Antibody variants against a bacterial addiction module antitoxin

The antibody Fv covers a mixed surface of its target, a bacterial addiction module antitoxin: a hydrophobic strand, neighboring helices with both nonpolar and charged side chains, and an acidic N-terminal loop. Every structure and outcome here is computed, and none has been measured.

Target sequence: MTKDEPSIVAVVVTSSFKRELKDLKKRYPSIRVDLEPTIKQLEAGETPGDQISGTGYTVYKVRISNRDAKRGKSGGYRVIYYICTPLKVLLVALYSKSDRSDIPADEVKELIQQANKELETENS

Starting antibody: VH: QVQLVQSGAEVKKPGASVKVSCKGSGYTFSPHKTHWVRQAPGQRLEWIGEIHPFFEIPRYNQKFKGRVTLTVDISASTAYMELSSLRSEDTAVYYCARGNRYNPTRDIWGQGTLVTVSS VL: DVVMTQSPLSLPVTPGEPASISCRSSQSPPYPYLLLLLNWYLQKPGQSPQLLIYGLSNRASGVPDRFSGSGSGTDFTLKISRVEAEDVGVYYCMQLMQIPRTFGQGTKVEIK

The two are predicted to dock like this:
Amino acid sequence: MTKDEPSIVAVVVTSSFKRELKDLKKRYPSIRVDLEPTIKQLEAGETPGDQISGTGYTVYKVRISNRDAKRGKSGGYRVIYYICTPLKVLLVALYSKSDRSDIPADEVKELIQQANKELETENS
Amino acid sequence: QVQLVQSGAEVKKPGASVKVSCKGSGYTFSPHKTHWVRQAPGQRLEWIGEIHPFFEIPRYNQKFKGRVTLTVDISASTAYMELSSLRSEDTAVYYCARGNRYNPTRDIWGQGTLVTVSS
Amino acid sequence: DVVMTQSPLSLPVTPGEPASISCRSSQSPPYPYLLLLLNWYLQKPGQSPQLLIYGLSNRASGVPDRFSGSGSGTDFTLKISRVEAEDVGVYYCMQLMQIPRTFGQGTKVEIK
């Protein structure tokens, strides 16, 4: 009996997300391992986290545990992702809770608009 | 302009391993997965696995059950497929491909690497 | 594993005539929008495969409009409205609904 694992949604990494992950990896070397379960959930079509209102887009914020955080620190990661189509998700922001507590809806909207512009350039 | 260039043909004995490289070049590095596909002589295309180049999360065809390892070297824009415990039925042309099934202007295949396994 | 079954396996064609290739999956997608997870490829003689149709019916960049894809449920079709000499090669359908991704057996199109 073969168990087939769904992997139906494309998870696309934006320039902003790449830059933020590169910076966080300097402090938190295990960040890719911490993100992996969430990436697999997104590929399966799940939408973990809470929806962010006020952007005009379908966008979520998901909280991710940080195994490299020192004892006594609240330092989990936050990933902001945007449902571009039912089969395509863009990762638009990544930050540590220790660096910032929240991200305003207007900033999220700007990140999504920049991400969409990046997709148009790559397609041309 | 965007290209995938694979390492050269290999001749191996049964029980050996082979590691095929797939180097990408071009203006914009794609955020999409690298797929590995093989084609034995006279046979259909067969999917081996895929790896996300940024997250390095591999997914495998269970047919290869522990014999295949997919890795990436992000700084070199190179993906690798290593197949161990080679058998004569592993003789095939091995392809890497990169593309988004929803935005296929970036669906690019390497030239193929012939791996011959013979005693 | 999802088994993809192509028909016919060999398709000799006369230039200028239409051609049709069938592909059937062993499993239905659980939701209709997942039919977007079926692609068609052409492997010309001596070349690597190239994408023709993605997401059931969308032509890849640079693919002539004589190629069209369609389907529903488990039955999928690639049509060539007027075959040209450059269309010879082996055509494969591929499902991306599950891991492992699987291809059909291929349909060899050649000029008779």

Numbering is sequential along each chain. Antibody residues are marked heavy or light, and unmarked residues belong to the target. Each mutant is compared with the parent, the best design up to that point.

1. What is the net effect on binding of heavy H52→Y? Result: a predicted gain. Both side chains hydrogen-bond from CDR-H2 to the backbone of target V11. With tyrosine, heavy F55 also reaches L35 and heavy E56 meets R32, so the larger ring may seat the loop better. This mutant becomes the parent.

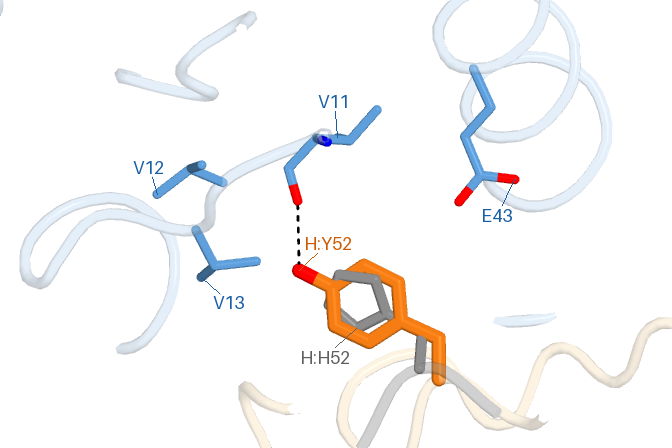
Heavy H52→Y, with the old side chain gray, the new one orange, and target V11, V12, V13 and E43 blue. Throughout, dashed lines are the polar contacts of just the one model drawn; the discussion ignores those that don't recur across predictions.

2. Does heavy R59→S/light Y33→R retain less affinity than the parent? Result: yes, it is predicted to retain less. Serine trades salt bridges with E5 and E43 for a hydrogen bond to K40. In CDR-L1, arginine only grazes P86, where tyrosine lay against P86 and L87. Either loss could be responsible.

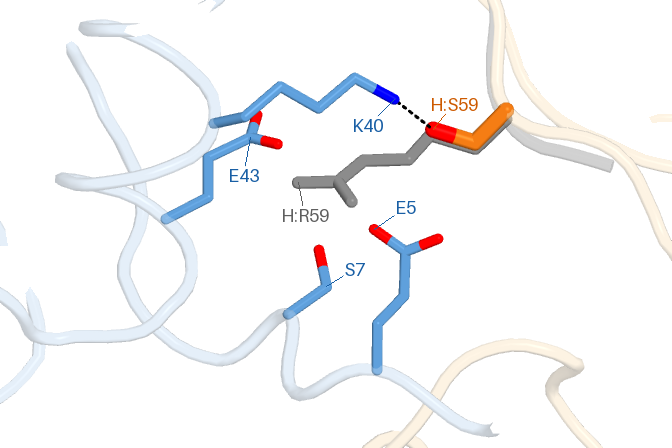
Heavy R59→S beside target E5, S7, K40 and E43.

3. Is heavy P58→T/Y102→F a stronger or weaker binder than the parent? Result: much stronger, as modelled. In CDR-H3, tyrosine only brushed K88, whereas phenylalanine settles against V12, L119 and E122, perhaps because losing the hydroxyl suits this partly nonpolar patch. Heavy 58 skims K40 either way. Neither mutation can be credited alone, and both carry forward.

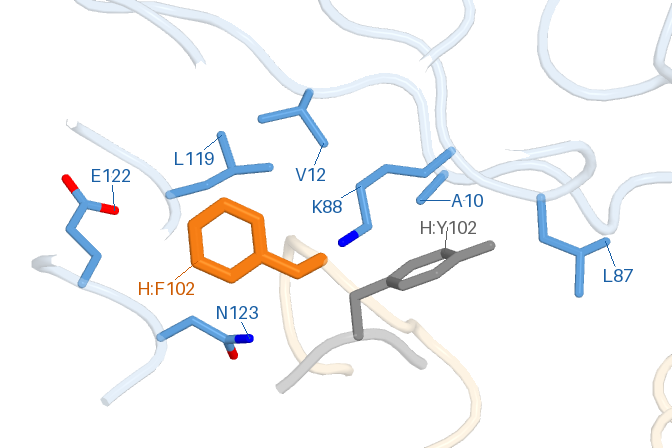
Heavy Y102→F beside target V12, K88, L119 and E122.

4. Is binding better after heavy I57→K/light Q98→N, or not? Result: not, it is predicted to be far worse. The parent's isoleucine rests on the helix at E36, I39 and K40, and its glutamine meets D4. The mutant cannot be placed reliably, so its contacts are unknown.

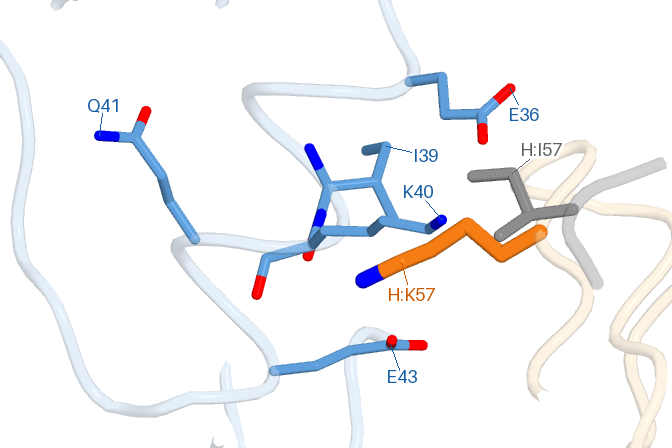
Heavy I57→K, laid onto the parent's pose, near target E36, I39 and K40.

5. What is the net effect of heavy P104→Q? Result: a computed loss in binding. Proline sits against A10 in the strand, while glutamine finds no lasting partner. Heavy R101 also loses its bond to the V13 backbone and heavy F102 leaves E122, suggesting that proline's rigid ring helps shape CDR-H3.

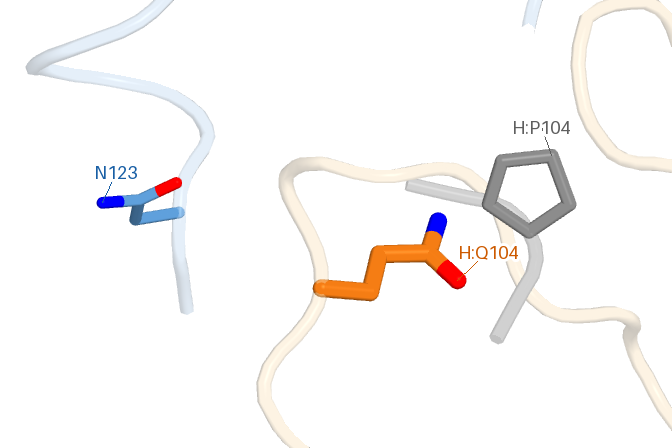
Heavy P104→Q near target N123, with the parent laid onto the mutant's pose.

6. Does light L96→S/I99→H retain less affinity than the parent? Result: yes, less is predicted. In CDR-L3, histidine contacts P6 and bonds to the S7 backbone, but isoleucine's backbone pairing with E5 disappears. Light 96 stays marginal. Despite new polar contacts elsewhere, CDR-H3 loses holds on A10 and V13, which may outweigh them.

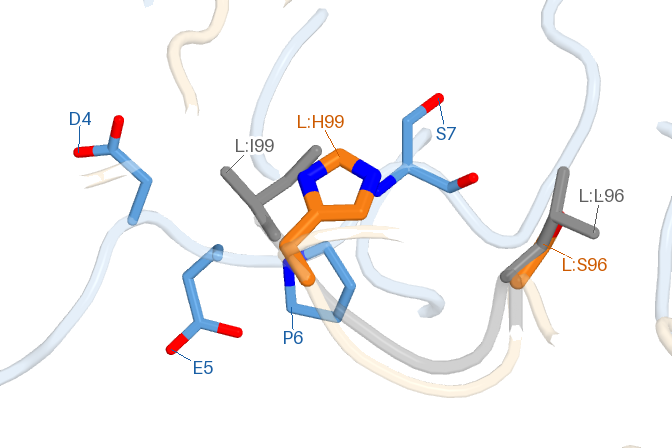
Light L96→S/I99→H with target D4, E5, P6 and S7.

7. Is heavy R59→K/R101→K a stronger or weaker binder? Result: much weaker in the prediction. Heavy 59 keeps its salt bridge to E43 but loses E5. Heavy 101 abandons E122 and the V13 backbone for the S7 backbone. Charge alone seems insufficient, perhaps because lysine cannot span partners as arginine does.

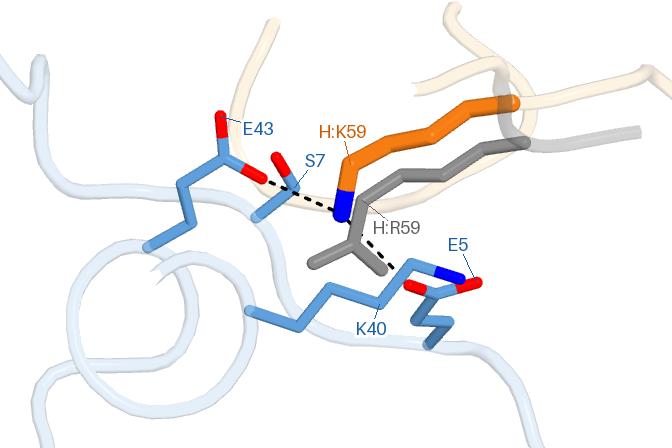
Heavy R59→K beside target E5, S7, K40 and E43.

8. Is binding better after heavy F102→N/light P30→A, or not? Result: not better, with predicted binding about unchanged. Asparagine only skims the patch that phenylalanine covered, and light 30 has no stable contact either way. The contacts do not explain this tolerance. The parent stays.

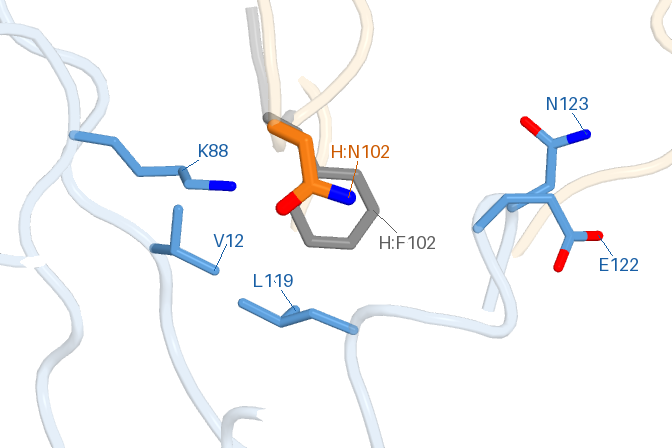
Heavy F102→N beside target V12, K88, L119 and E122.

9. What is the net effect of heavy Y52→R/F102→T? Result: a large predicted loss in binding. The mutations remove rings that bonded to V11 and covered V12, L119 and E122, and no dependable pose emerges. Since heavy 102 tolerated asparagine, arginine is the likelier cause, though it is not tested alone.

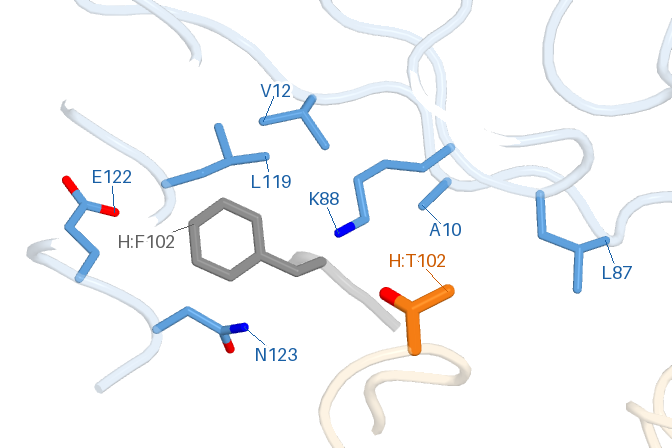
Heavy F102→T, laid onto the parent's pose, near target V12, L119 and E122.

10. Does heavy Y52→H retain less affinity than the parent? Result: yes, far less, as computed. Histidine now merely brushes V11 and E43, without the backbone hydrogen bond, and heavy E56 leaves R32. Histidine made that bond in the starting antibody, so tyrosine's longer reach may make it more dependable.

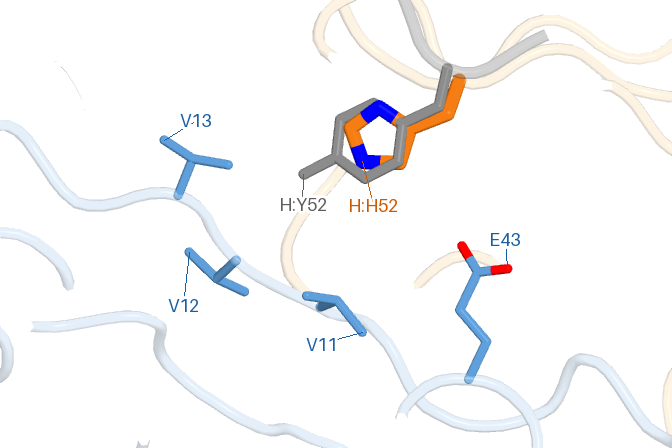
Heavy Y52→H beside target V11, V12, V13 and E43.

11. Is heavy I57→R a stronger or weaker binder? Result: predicted to be much weaker. Isoleucine lay against E36, I39 and K40, but the mutant has no trustworthy pose. A long, positive side chain probably fits poorly beside nonpolar I39 and positive K40.

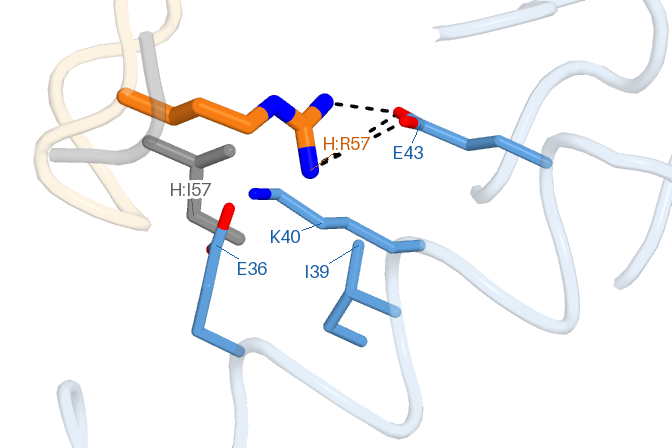
Heavy I57→R with target E36, I39, K40 and E43.

12. Is binding better after heavy F55→M, or not? Result: not, it is modelled as far worse. Phenylalanine occupies a hydrophobic patch formed by V13, F17, I39 and L91. Methionine exchanges F17 and L91 for L21 and L35, and heavy F54 also loses F17. The flexible, unbranched chain may seat the loop differently.

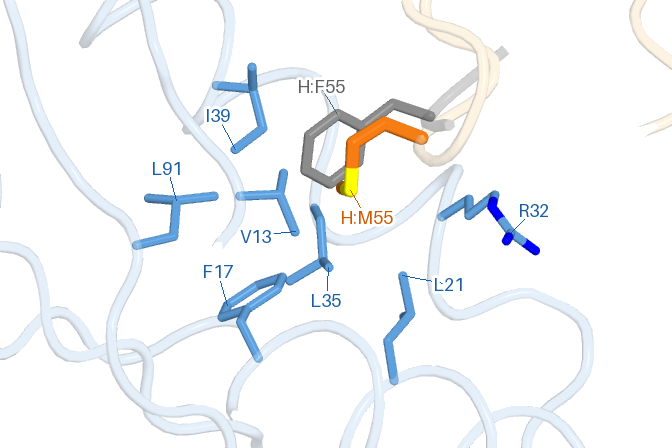
Heavy F55→M among target V13, F17, L21, L35, I39 and L91.

13. What is the net effect of heavy P31→L/R59→Y? Result: a predicted gain in binding. Leucine in CDR-H1 reaches V13, where proline had no steady partner. Tyrosine gives up both salt bridges but lies along S7, K40 and E43, hydrogen-bonding to E43. A close approach of like charges, heavy E50 and target E43, also disappears. Added packing may explain the gain, and both mutations carry forward.

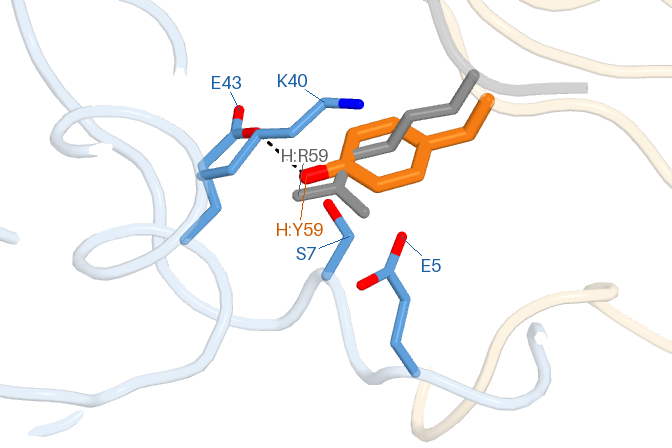
Heavy R59→Y beside target E5, S7, K40 and E43.

14. Does heavy R101→F/light I99→Y retain less affinity than the parent? Result: yes, it is expected to retain less. Phenylalanine cannot make arginine's bond to the V13 backbone or its salt bridge with E122, and heavy F102 shifts to I8, V9 and A10. The light-chain tyrosine adds contacts along E5, P6 and S7, apparently without compensating.

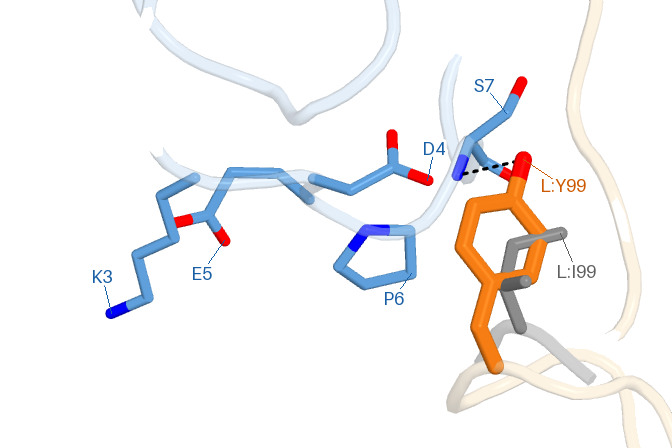
Light I99→Y beside target E5, P6 and S7.

15. Is light M97→Y a stronger or weaker binder? Result: neither, it is predicted to be about on par. Both side chains only graze I8, consistent with a peripheral position, although light I99 gains contact with E5. The parent stays.

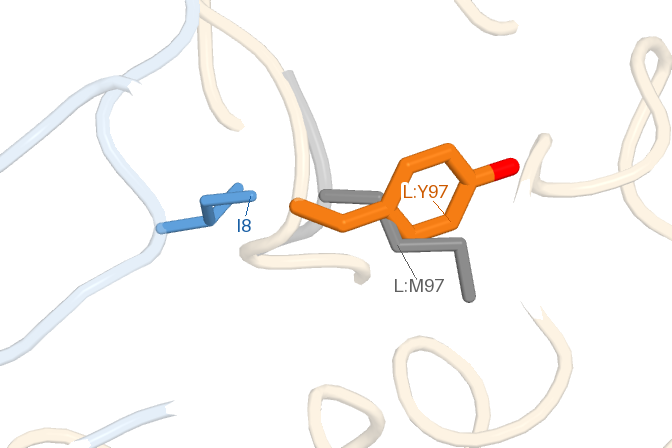
Light M97→Y near target I8.

16. Is binding better after heavy F55→L, or not? Result: not better, and about unchanged as modelled. Leucine keeps V13 and I39 but loses F17 and L91. New contacts from heavy L31, Y52 and F54 may compensate. Methionine lost the same partners and fared badly in an earlier parent, so shape or context may matter more than aromaticity. The parent stays.

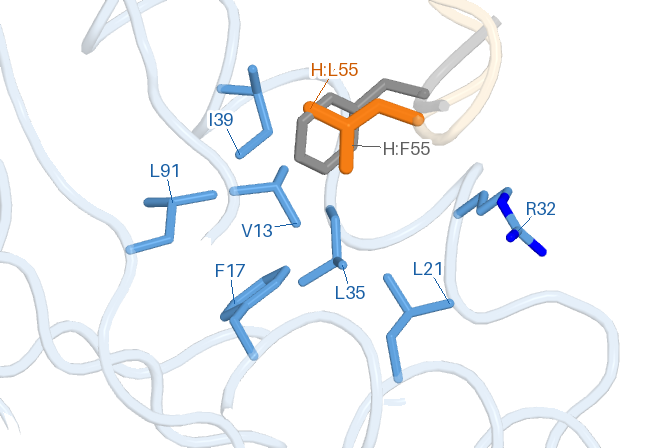
Heavy F55→L among target V13, F17, I39 and L91.

17. What is the net effect of heavy F54→Y/I57→N? Result: a large computed loss in binding. In the parent, phenylalanine covers V13, F17, K18 and L21, and isoleucine covers E36, I39 and K40. Both mutations add polarity at packing sites, a plausible cost, but the mutant has no reliable pose and their effects cannot be separated.

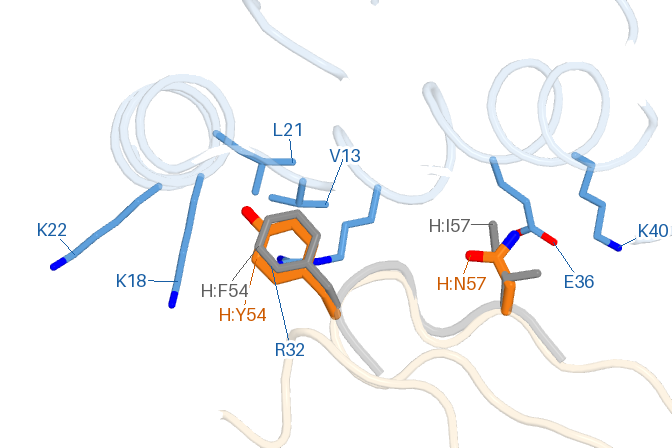
Heavy F54→Y/I57→N, laid onto the parent's pose, near target V13, K18, L21, E36 and K40.

The best design overall is mutant 13, which carries heavy P31→L/H52→Y/P58→T/R59→Y/Y102→F. It has a confidently modelled interface and is predicted to bind far better than the start.

Final antibody: VH: QVQLVQSGAEVKKPGASVKVSCKGSGYTFSLHKTHWVRQAPGQRLEWIGEIYPFFEITYYNQKFKGRVTLTVDISASTAYMELSSLRSEDTAVYYCARGNRFNPTRDIWGQGTLVTVSS VL: DVVMTQSPLSLPVTPGEPASISCRSSQSPPYPYLLLLLNWYLQKPGQSPQLLIYGLSNRASGVPDRFSGSGSGTDFTLKISRVEAEDVGVYYCMQLMQIPRTFGQGTKVEIK

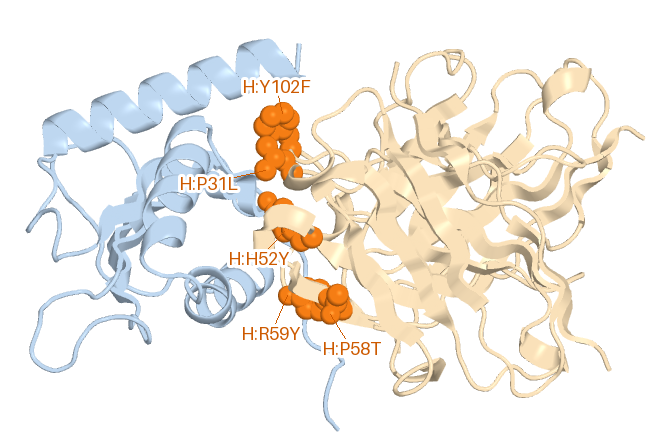
The final complex, with the target pale blue, the antibody pale orange and side chains that differ from the start as orange spheres.

The predictions favor a hydrophobic CDR-H2 against target V13, F17 and I39: phenylalanine at heavy 54, phenylalanine or leucine at heavy 55, and isoleucine at heavy 57. Along the target strand, they favor backbone hydrogen bonds from heavy Y52 and heavy R101, with heavy P104 against A10. Heavy L31 and Y59 help as a pair, as do heavy T58 and F102, although heavy 102 also appears to accept asparagine. The light chain covers S7, I8, P86 and L87, and no mutant that alters it improves on its parent.

The predictions disfavor positive charge at heavy 57, histidine at heavy 52, methionine at heavy 55 and glutamine at heavy 104. Paired mutations also caution, less directly, against replacing heavy R101, putting serine or lysine at heavy 59, or making heavy 54 and 57 more polar.